A nanobody against a Cucurbita cysteine proteinase inhibitor

Let's begin with a tryptophan. It sits in a loop of our target, the cysteine proteinase inhibitor 8-like protein from Cucurbita, and our binder, a nanobody, surrounds it with side chains. Nearby lie a helix rich in charged residues and several strands.

Here is the target: MSSVPGGPVPVDPNDPHVRDIGEWAVKEHNKQSGDSLKFLEVVSGSKQIVSGVLYKLVLLVDVGANHHRKYEAKVLEQPWEEPPRKLESFHILLQE

And here is the starting nanobody: QVQLVESGGGLVQAGDSLRLSCAASGLTASIYEMGWFRQAPGREREFVASITSYGDIIYGTDSVKGRFAISRDNAKNTMYLQMNSLKPEDTAVYYCAAATAIRGEGFNIYWGQGTQVTVSS

Predicted structure:
């Protein structure tokens, strides 16, 4: 089934809001873990309607000394809640 | 400064329809998401439905999803809530809300003054 109502749909990685979510996800991960990762760009992603909008993004990240790695971040955005963004998961992608 | 003005409330009978409107003005930033909340006497404010500038629609409950339809005219910065098959339990003050994005942080939230919807049995 390729078209399920309410299922994931692609997002434009160049959309300013999508980029803002990606950058926020790296910063939030750093706060929680003590890491010093640097957000570079959103490579790809999707969004899904739940009790808000759940973004699943593939991020390009500098892990130090200009070494680039891909990470997956899941971010729940609920503007009416506190906090309005929650980092649901953040992990390195091992497909290199 | 963003101002939100609701209209379209009133007194109706169970089974009737109403259409609420919310017009936004004072546009210094793009409105990412607009939504409807309601509050009945003695109850906490309840999320009804919202719509993003991309057309994403979020409903608060399945009951609302089947009877209410939210839409948005981005050119007019106006949001609508079509309420069909109204029930006495839909009686509440309905509030419009808007969220503008804050880069790196989240959102500024703006609220309207509310419009009364009363559904008699």
């Amino acid at each position: 089934m390729s078209s399920v109502p309410g299922g994931p749909v692609p997002v434009d990685p160049n959309d300013p809001h999508v980029r803002d979510i990606g950058e926020w996800a790296v910063k939030e991960h750093n706060k929680q873990s003590g890491d010093s990762l640097k957000f570079l760009e959103v490579v790809s992603g999707s969004k899904q309607i739940v009790s808000g909008v759940l973004y699943k993004l593939v991020l390009l990240v500098d892990v130090g000394a200009n070494h680039h790695r891909k990470y997956e971040a899941k971010v729940l955005e609920q503007p009416w809640e506190e906090p309005p963004r929650k980092l649901e998961s953040f992990h390195i992608l091992l497909q290199e | 400064q963003v101002q939100l003005v609701e209209s379209g409330g009133g007194l109706v009978q169970a089974g009737d329809s109403l259409r609420l409107s919310c017009a936004a003005s004072g546009l210094t930033a793009s409105i990412y998401e607009m939504g409807w909340f309601r509050q009945a006497p003695g109850r906490e404010r309840e999320f009804v439905a919202s719509i993003t500038s991309y057309g994403d629609i979020i409903y608060g409950t399945d009951s609302v999803k089947g009877r209410f339809a939210i839409s948005r005219d981005n050119a007019k910065n106006t949001m609508y809530l079509q309420m069909n098959s109204l029930k006495p339990e839909d009686t509440a003050v309905y509030y419009c809300a808007a969220a503008t994005a804050i880069r790196g942080e989240g959102f500024n939230i703006y609220w309207g003054q509310g419009t009364q919807v009363t559904v008699s049995s």

Every structure and effect I describe is a model's prediction, plausible but never measured. Numbering runs sequentially along each chain, not by an antibody scheme, and our tryptophan is the target's W80. Each round makes substitutions in the binder's best version so far, which I call the template.

Round 1. We start with I109V in CDR3, where the isoleucine rests against the target's W80. If we make this substitution, binding will probably be about the same, so the template stays. Valine still reaches W80, although the binder's I58 loses touch with the target's G52. The extra carbon of isoleucine seems dispensable.

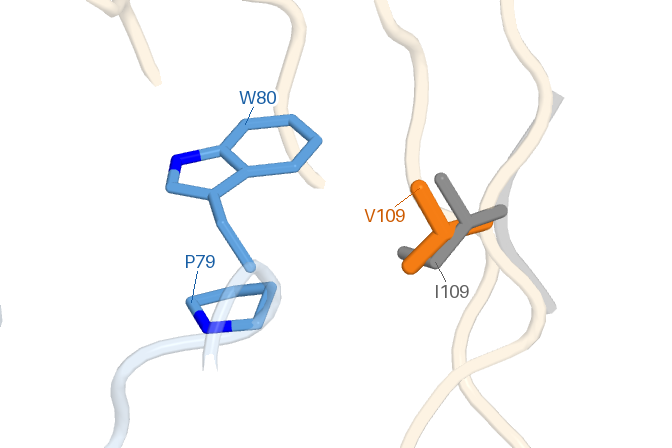
I109V beside the target's P79 and W80, with the old side chain gray, the new one orange and target residues blue. Here and below, any dashes link polar atoms that lie close in one sampled model; the text follows the consensus of the predictions, so the two can differ.

Round 2. Next is E33I in CDR1. The glutamate lies against the target's P79 and W80 and hydrogen-bonds to W80. With isoleucine there, the binder is predicted to track the template closely, and we keep glutamate. Isoleucine touches both residues without the hydrogen bond, while the binder's Y32 gains a hydrogen bond to the target's E77 and contact with P79. Perhaps the gains and the loss cancel.

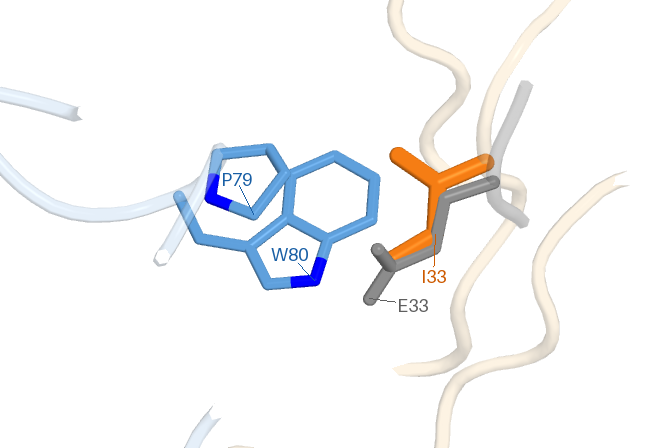
E33I with the target's P79 and W80.

Round 3. Now a pair, G35N/G104A. In CDR1, G35 just grazes the target's W80; in CDR3, the backbone of G104 hydrogen-bonds to D20 on the target's helix. Modelled with the target, this variant appears a far weaker binder, and we set it aside. The model cannot place it reliably, so we have no new contacts to read. Asparagine might crowd W80, but we cannot separate the two substitutions.

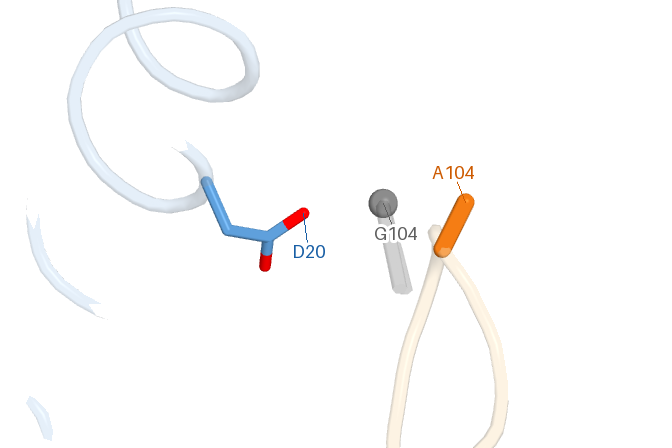
G104A near the target's D20, with the variant laid onto the template's pose.

Round 4. A99P changes a CDR3 alanine that nestles against the target's P79 and W80. Relative to the template, it greatly weakens the predicted association, so alanine stays. No dependable binding arrangement emerges. Proline restricts the backbone and removes an amide hydrogen, which may distort CDR3 just where it meets the tryptophan.

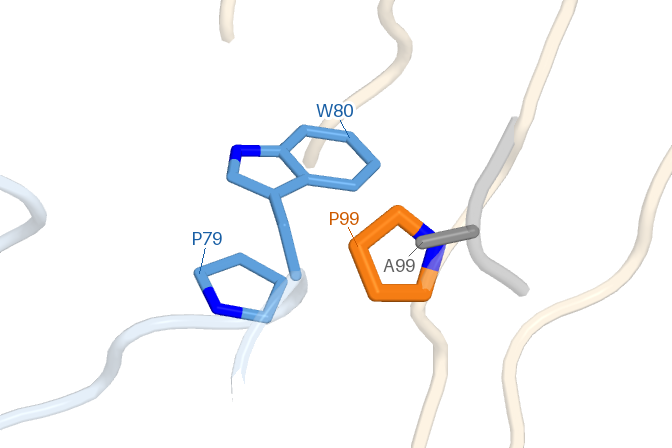
A99P with the target's P79 and W80.

Round 5. Consider A97I/F107Y, both in CDR3. A97 touches the target's W80, and F107 lies among its H17, E77, P79 and P84. Were we to make both substitutions, binding would probably be severely compromised, so neither goes forward. The model finds no convincing placement. Isoleucine may be too bulky beside W80, though this pair alone cannot tell us which substitution is responsible.

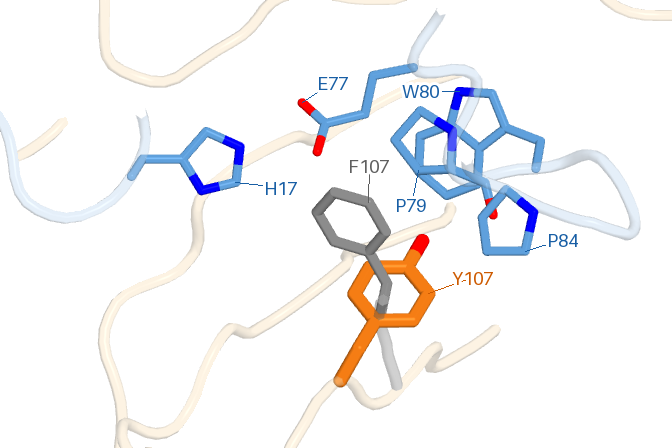
F107Y, laid onto the template's pose, with the target's H17, E77, P79, W80 and P84.

Round 6. F107W changes only the phenylalanine, in that same patch of the target's H17, E77, P79 and P84. As long as tryptophan is included, the binder is expected to underperform the template, and we leave it out. The new ring touches all the same residues, so the contacts do not explain the loss. Possibly the larger ring fits less comfortably.

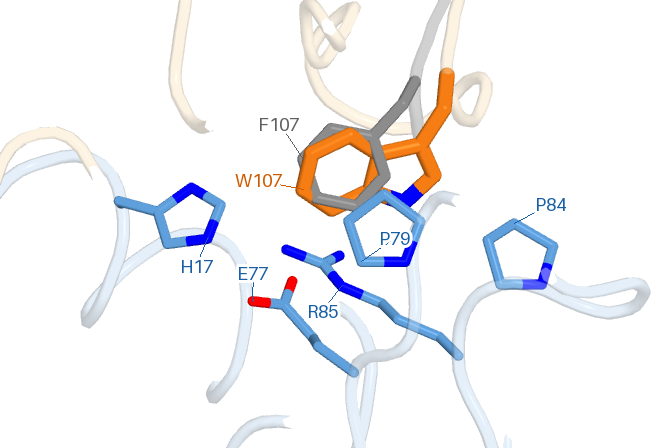
F107W among the target's H17, E77, P79, P84 and R85.

Round 7. With E33M we return to the glutamate that touches the target's P79 and hydrogen-bonds to W80. In the modelled complex, this variant looks like a stronger binder, and it becomes the template. Methionine lies against both rings without the hydrogen bond, and the binder's Y32 now leans on the target's E77 and P79, hydrogen-bonding to E77. Isoleucine produced much of this too, so the advantage may lie in a flexible, unbranched, nonpolar chain that adapts to the rings.

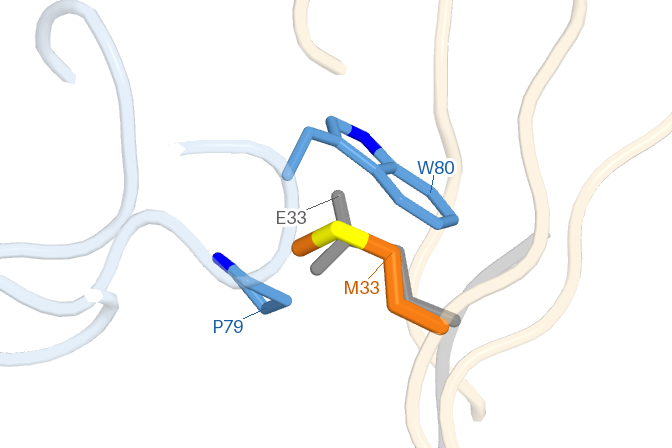
E33M against the target's P79 and W80.

Round 8. Over in CDR2, we try Y54K. The tyrosine both rests on and hydrogen-bonds to D15, in a target loop. Compared with the template, lysine weakens the computed association, so tyrosine remains. Lysine does form a salt bridge with D15, but the close packing is gone. An exposed charge pair competes with water and may not repay the loss of an aromatic ring.

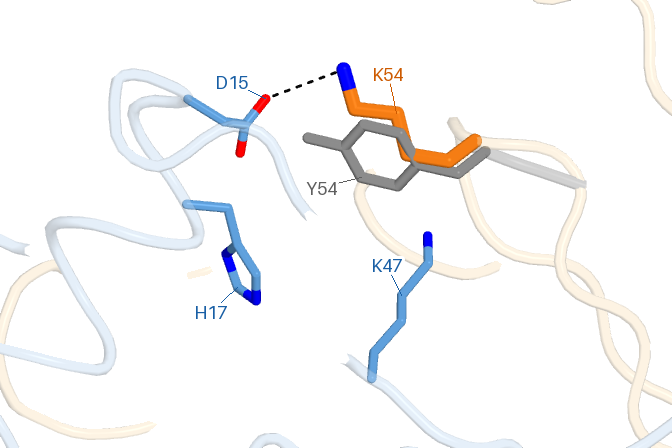
Y54K with the target's D15, H17 and K47.

Round 9. I109V comes up again, now alongside M33, with the isoleucine still touching the target's W80. If valine goes in, binding will probably be essentially untouched, and the template stands. Valine keeps the W80 contact. The binder's Y32 stops leaning on the target's E77, which suggests that this contact was not the main source of the gain in round 7.

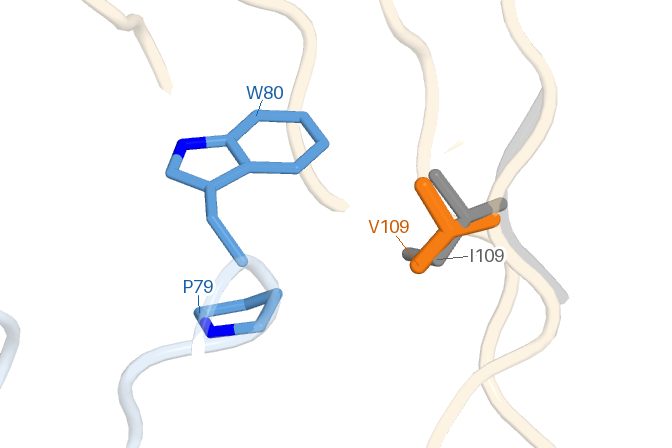
I109V next to the target's P79 and W80.

Round 10. G104L gives a side chain to the CDR3 glycine whose backbone bonds to the target's D20. With leucine included, the binder is predicted to outbind the template, and we carry it forward. The backbone bond survives, and leucine settles against E23, W24 and K27 on the target's helix. It likely buries surface that glycine left open, since even charged residues offer nonpolar stretches of side chain.

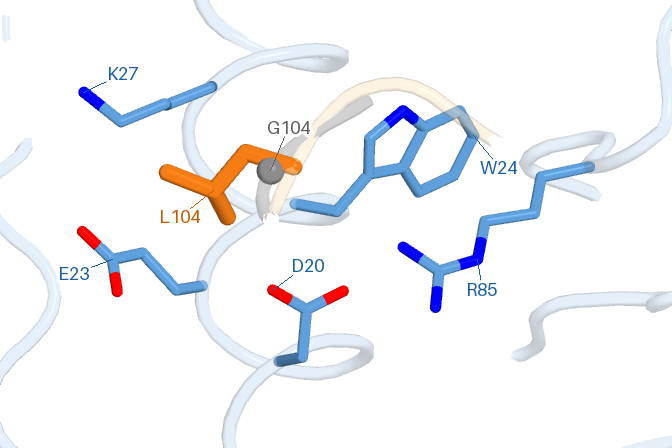
G104L with the target's D20, E23, W24, K27 and R85.

Round 11. Here is Y59L/F107Y. Y59, in CDR2, has no lasting contact with the target, while F107 touches its H17, E77, P79 and P84. This variant, in the model, is seemingly a stronger binder, and both substitutions enter the template. L59 also makes no persistent contact. Y107 leaves H17, keeps the other neighbours, adds the target's R85, and hydrogen-bonds to E77 and R85; the binder's L104 no longer packs against the target's K27. The hydroxyl is an attractive explanation, but L59 could contribute indirectly. Tyrosine's presence here also casts suspicion on A97I in round 5, although the template has changed since.

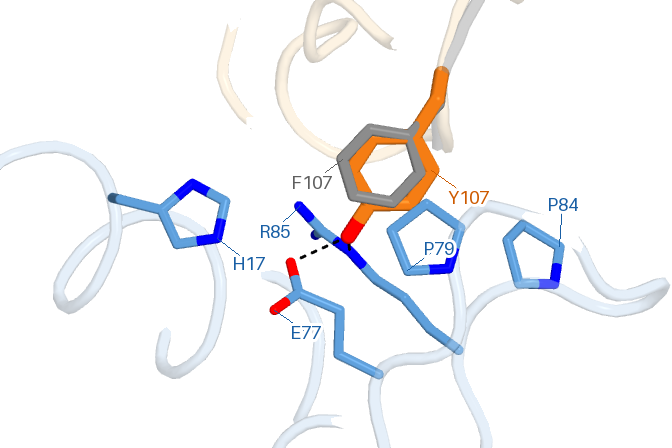
F107Y with the target's H17, E77, P79, P84 and R85.

Round 12. R103P replaces a CDR3 arginine that forms a salt bridge with the target's E23. Relative to the template, it leaves the predicted association much as it is, and we retain arginine. Proline loses the bridge and only brushes the target's D20. Either the bridge is worth little, or a stiffer loop makes up for it.

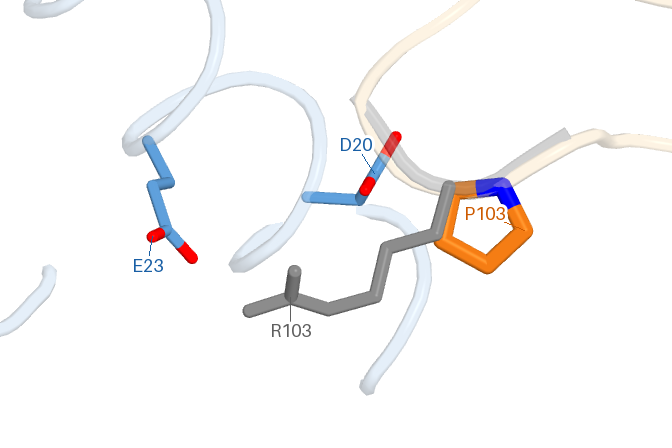
R103P near the target's D20 and E23.

Round 13. M33R alters the methionine lying against the target's P79 and W80. If this substitution were made, binding would probably be badly compromised, so methionine stays. The model settles on no trustworthy complex. Glutamate was tolerated here, so charge alone is not the explanation; arginine's longer chain and bulky positive tip may simply not fit this space.

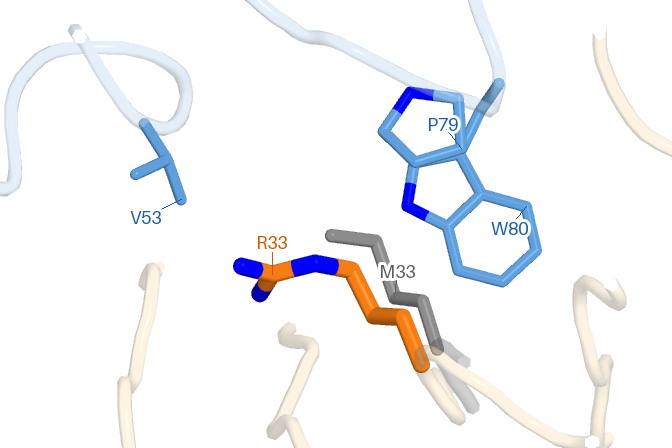
M33R with the target's V53, P79 and W80.

Round 14. D56G removes a CDR2 side chain that touches the target's strand residues K47 and I49 and forms a salt bridge with K47. With glycine there, the binder should, by prediction, trail the template, so we keep aspartate. Glycine scarcely reaches I49. The binder's Y54 gives up the target's D15 for K47, its Y32 loses P79, and its L104 regains packing with K27. Aspartate may therefore both pair with the lysine and hold CDR2 in position.

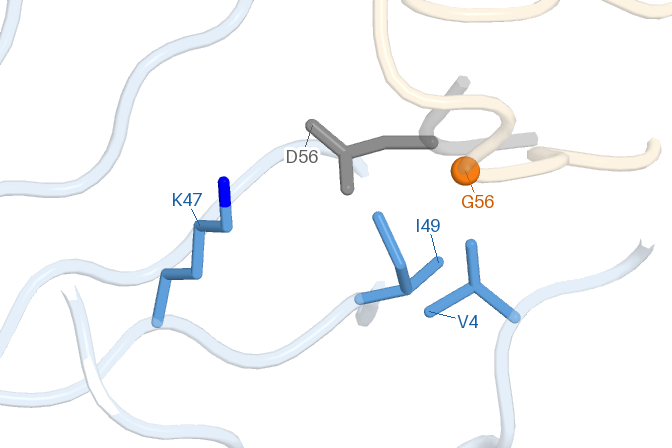
D56G with the target's V4, K47 and I49.

Round 15. Next, L104I/I109T. L104 sits against the target's E23 and W24, its backbone now bonding to both D20 and K27, and I109 touches W80. The modelled variant appears to bind far more weakly, and we drop it. I104 keeps the packing and the D20 bond but loses the K27 bond, while T109 still touches W80. The binder's Y54 also loses the target's H17, and its Y107 stops packing against R85. Branching near the backbone at 104, a hydroxyl beside the tryptophan, or both could be responsible.

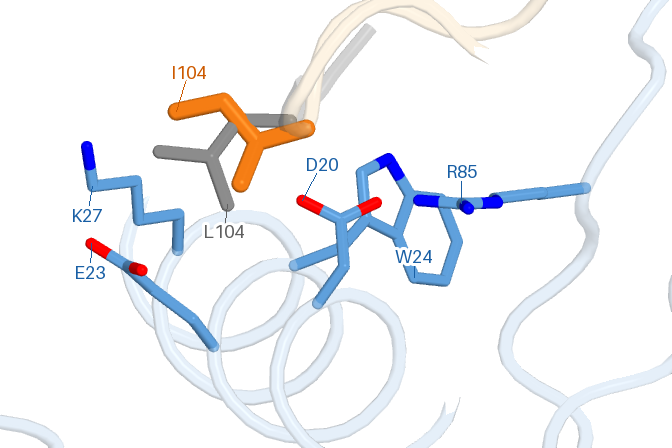
L104I with the target's D20, E23, W24, K27 and R85.

Round 16. Y54W/L104P changes the tyrosine that contacts the target's D15 and H17, along with the leucine on the target's helix. Against the template, the pair sharply weakens the computed association, and neither is kept. W54 touches H17 but loses D15, and P104 only skims D20 and K27. The binder's R103 loses its bridge to the target's E23, and its D56 packs less against K47, though A99 and I109 pick up P79. Both substituted sites lose hydrogen bonds, so either may be to blame.

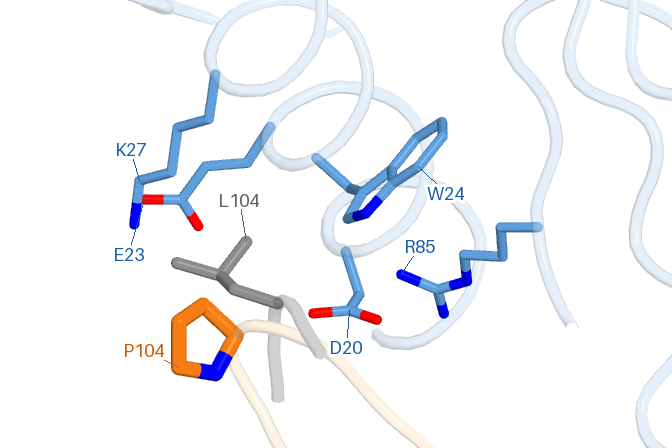
L104P with the target's D20, E23, W24, K27 and R85.

Round 17. L104W enlarges the leucine that lies against the target's E23 and W24 and bonds through its backbone to D20 and K27. If we install tryptophan, binding will probably suffer, so leucine remains. W104 keeps the D20 bond, hydrogen-bonds to E23 and touches E23 and K27, but it loses W24 and the backbone bond to K27. The broad ring seems unable to sit where leucine does.

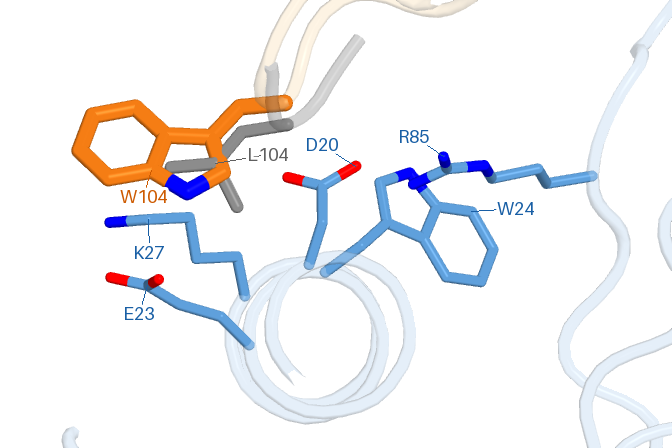
L104W with the target's D20, E23, W24, K27 and R85.

That leaves the template from round 11, E33M/Y59L/G104L/F107Y, as our best design. Its interface is modelled with confidence, and it is predicted to bind far better than the starting nanobody.

Its sequence is: QVQLVESGGGLVQAGDSLRLSCAASGLTASIYMMGWFRQAPGREREFVASITSYGDIILGTDSVKGRFAISRDNAKNTMYLQMNSLKPEDTAVYYCAAATAIRLEGYNIYWGQGTQVTVSS

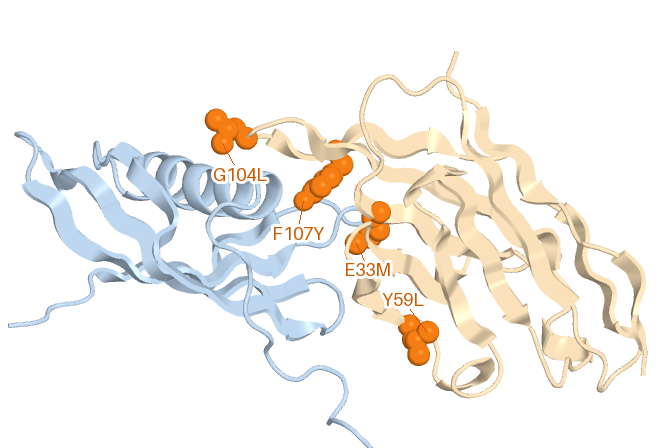
The whole final complex, with the target pale blue, the binder pale orange and side chains that differ from the start as orange spheres.

So what does this target want? The predictions favor a close, mostly nonpolar cradle for its W80, built from the binder's M33, framework F37 and F47, S50, A97, A99 and I109. Methionine is the preferred residue tried at 33, and valine serves about as well as isoleucine at 109. Beside this cradle, they favor an aromatic at binder position 107, probably tyrosine, whose hydroxyl can reach the target's E77 and R85, though that gain came together with Y59L.

On the target's helix, the predictions favor leucine at binder position 104, lying against E23 and W24 with its backbone bonded to D20 and K27; the salt bridge from the binder's R103 looks optional. In CDR2, they favor tyrosine at 54 for the target's D15 and aspartate at 56 for its K47.

They argue against arginine at binder position 33, proline at 99, lysine at 54, glycine at 56, and tryptophan at 104 or 107. Larger side chains at 35 and 97, threonine at 109, tryptophan at 54, and isoleucine or proline at 104 also deserve caution, although each was seen only in a pair.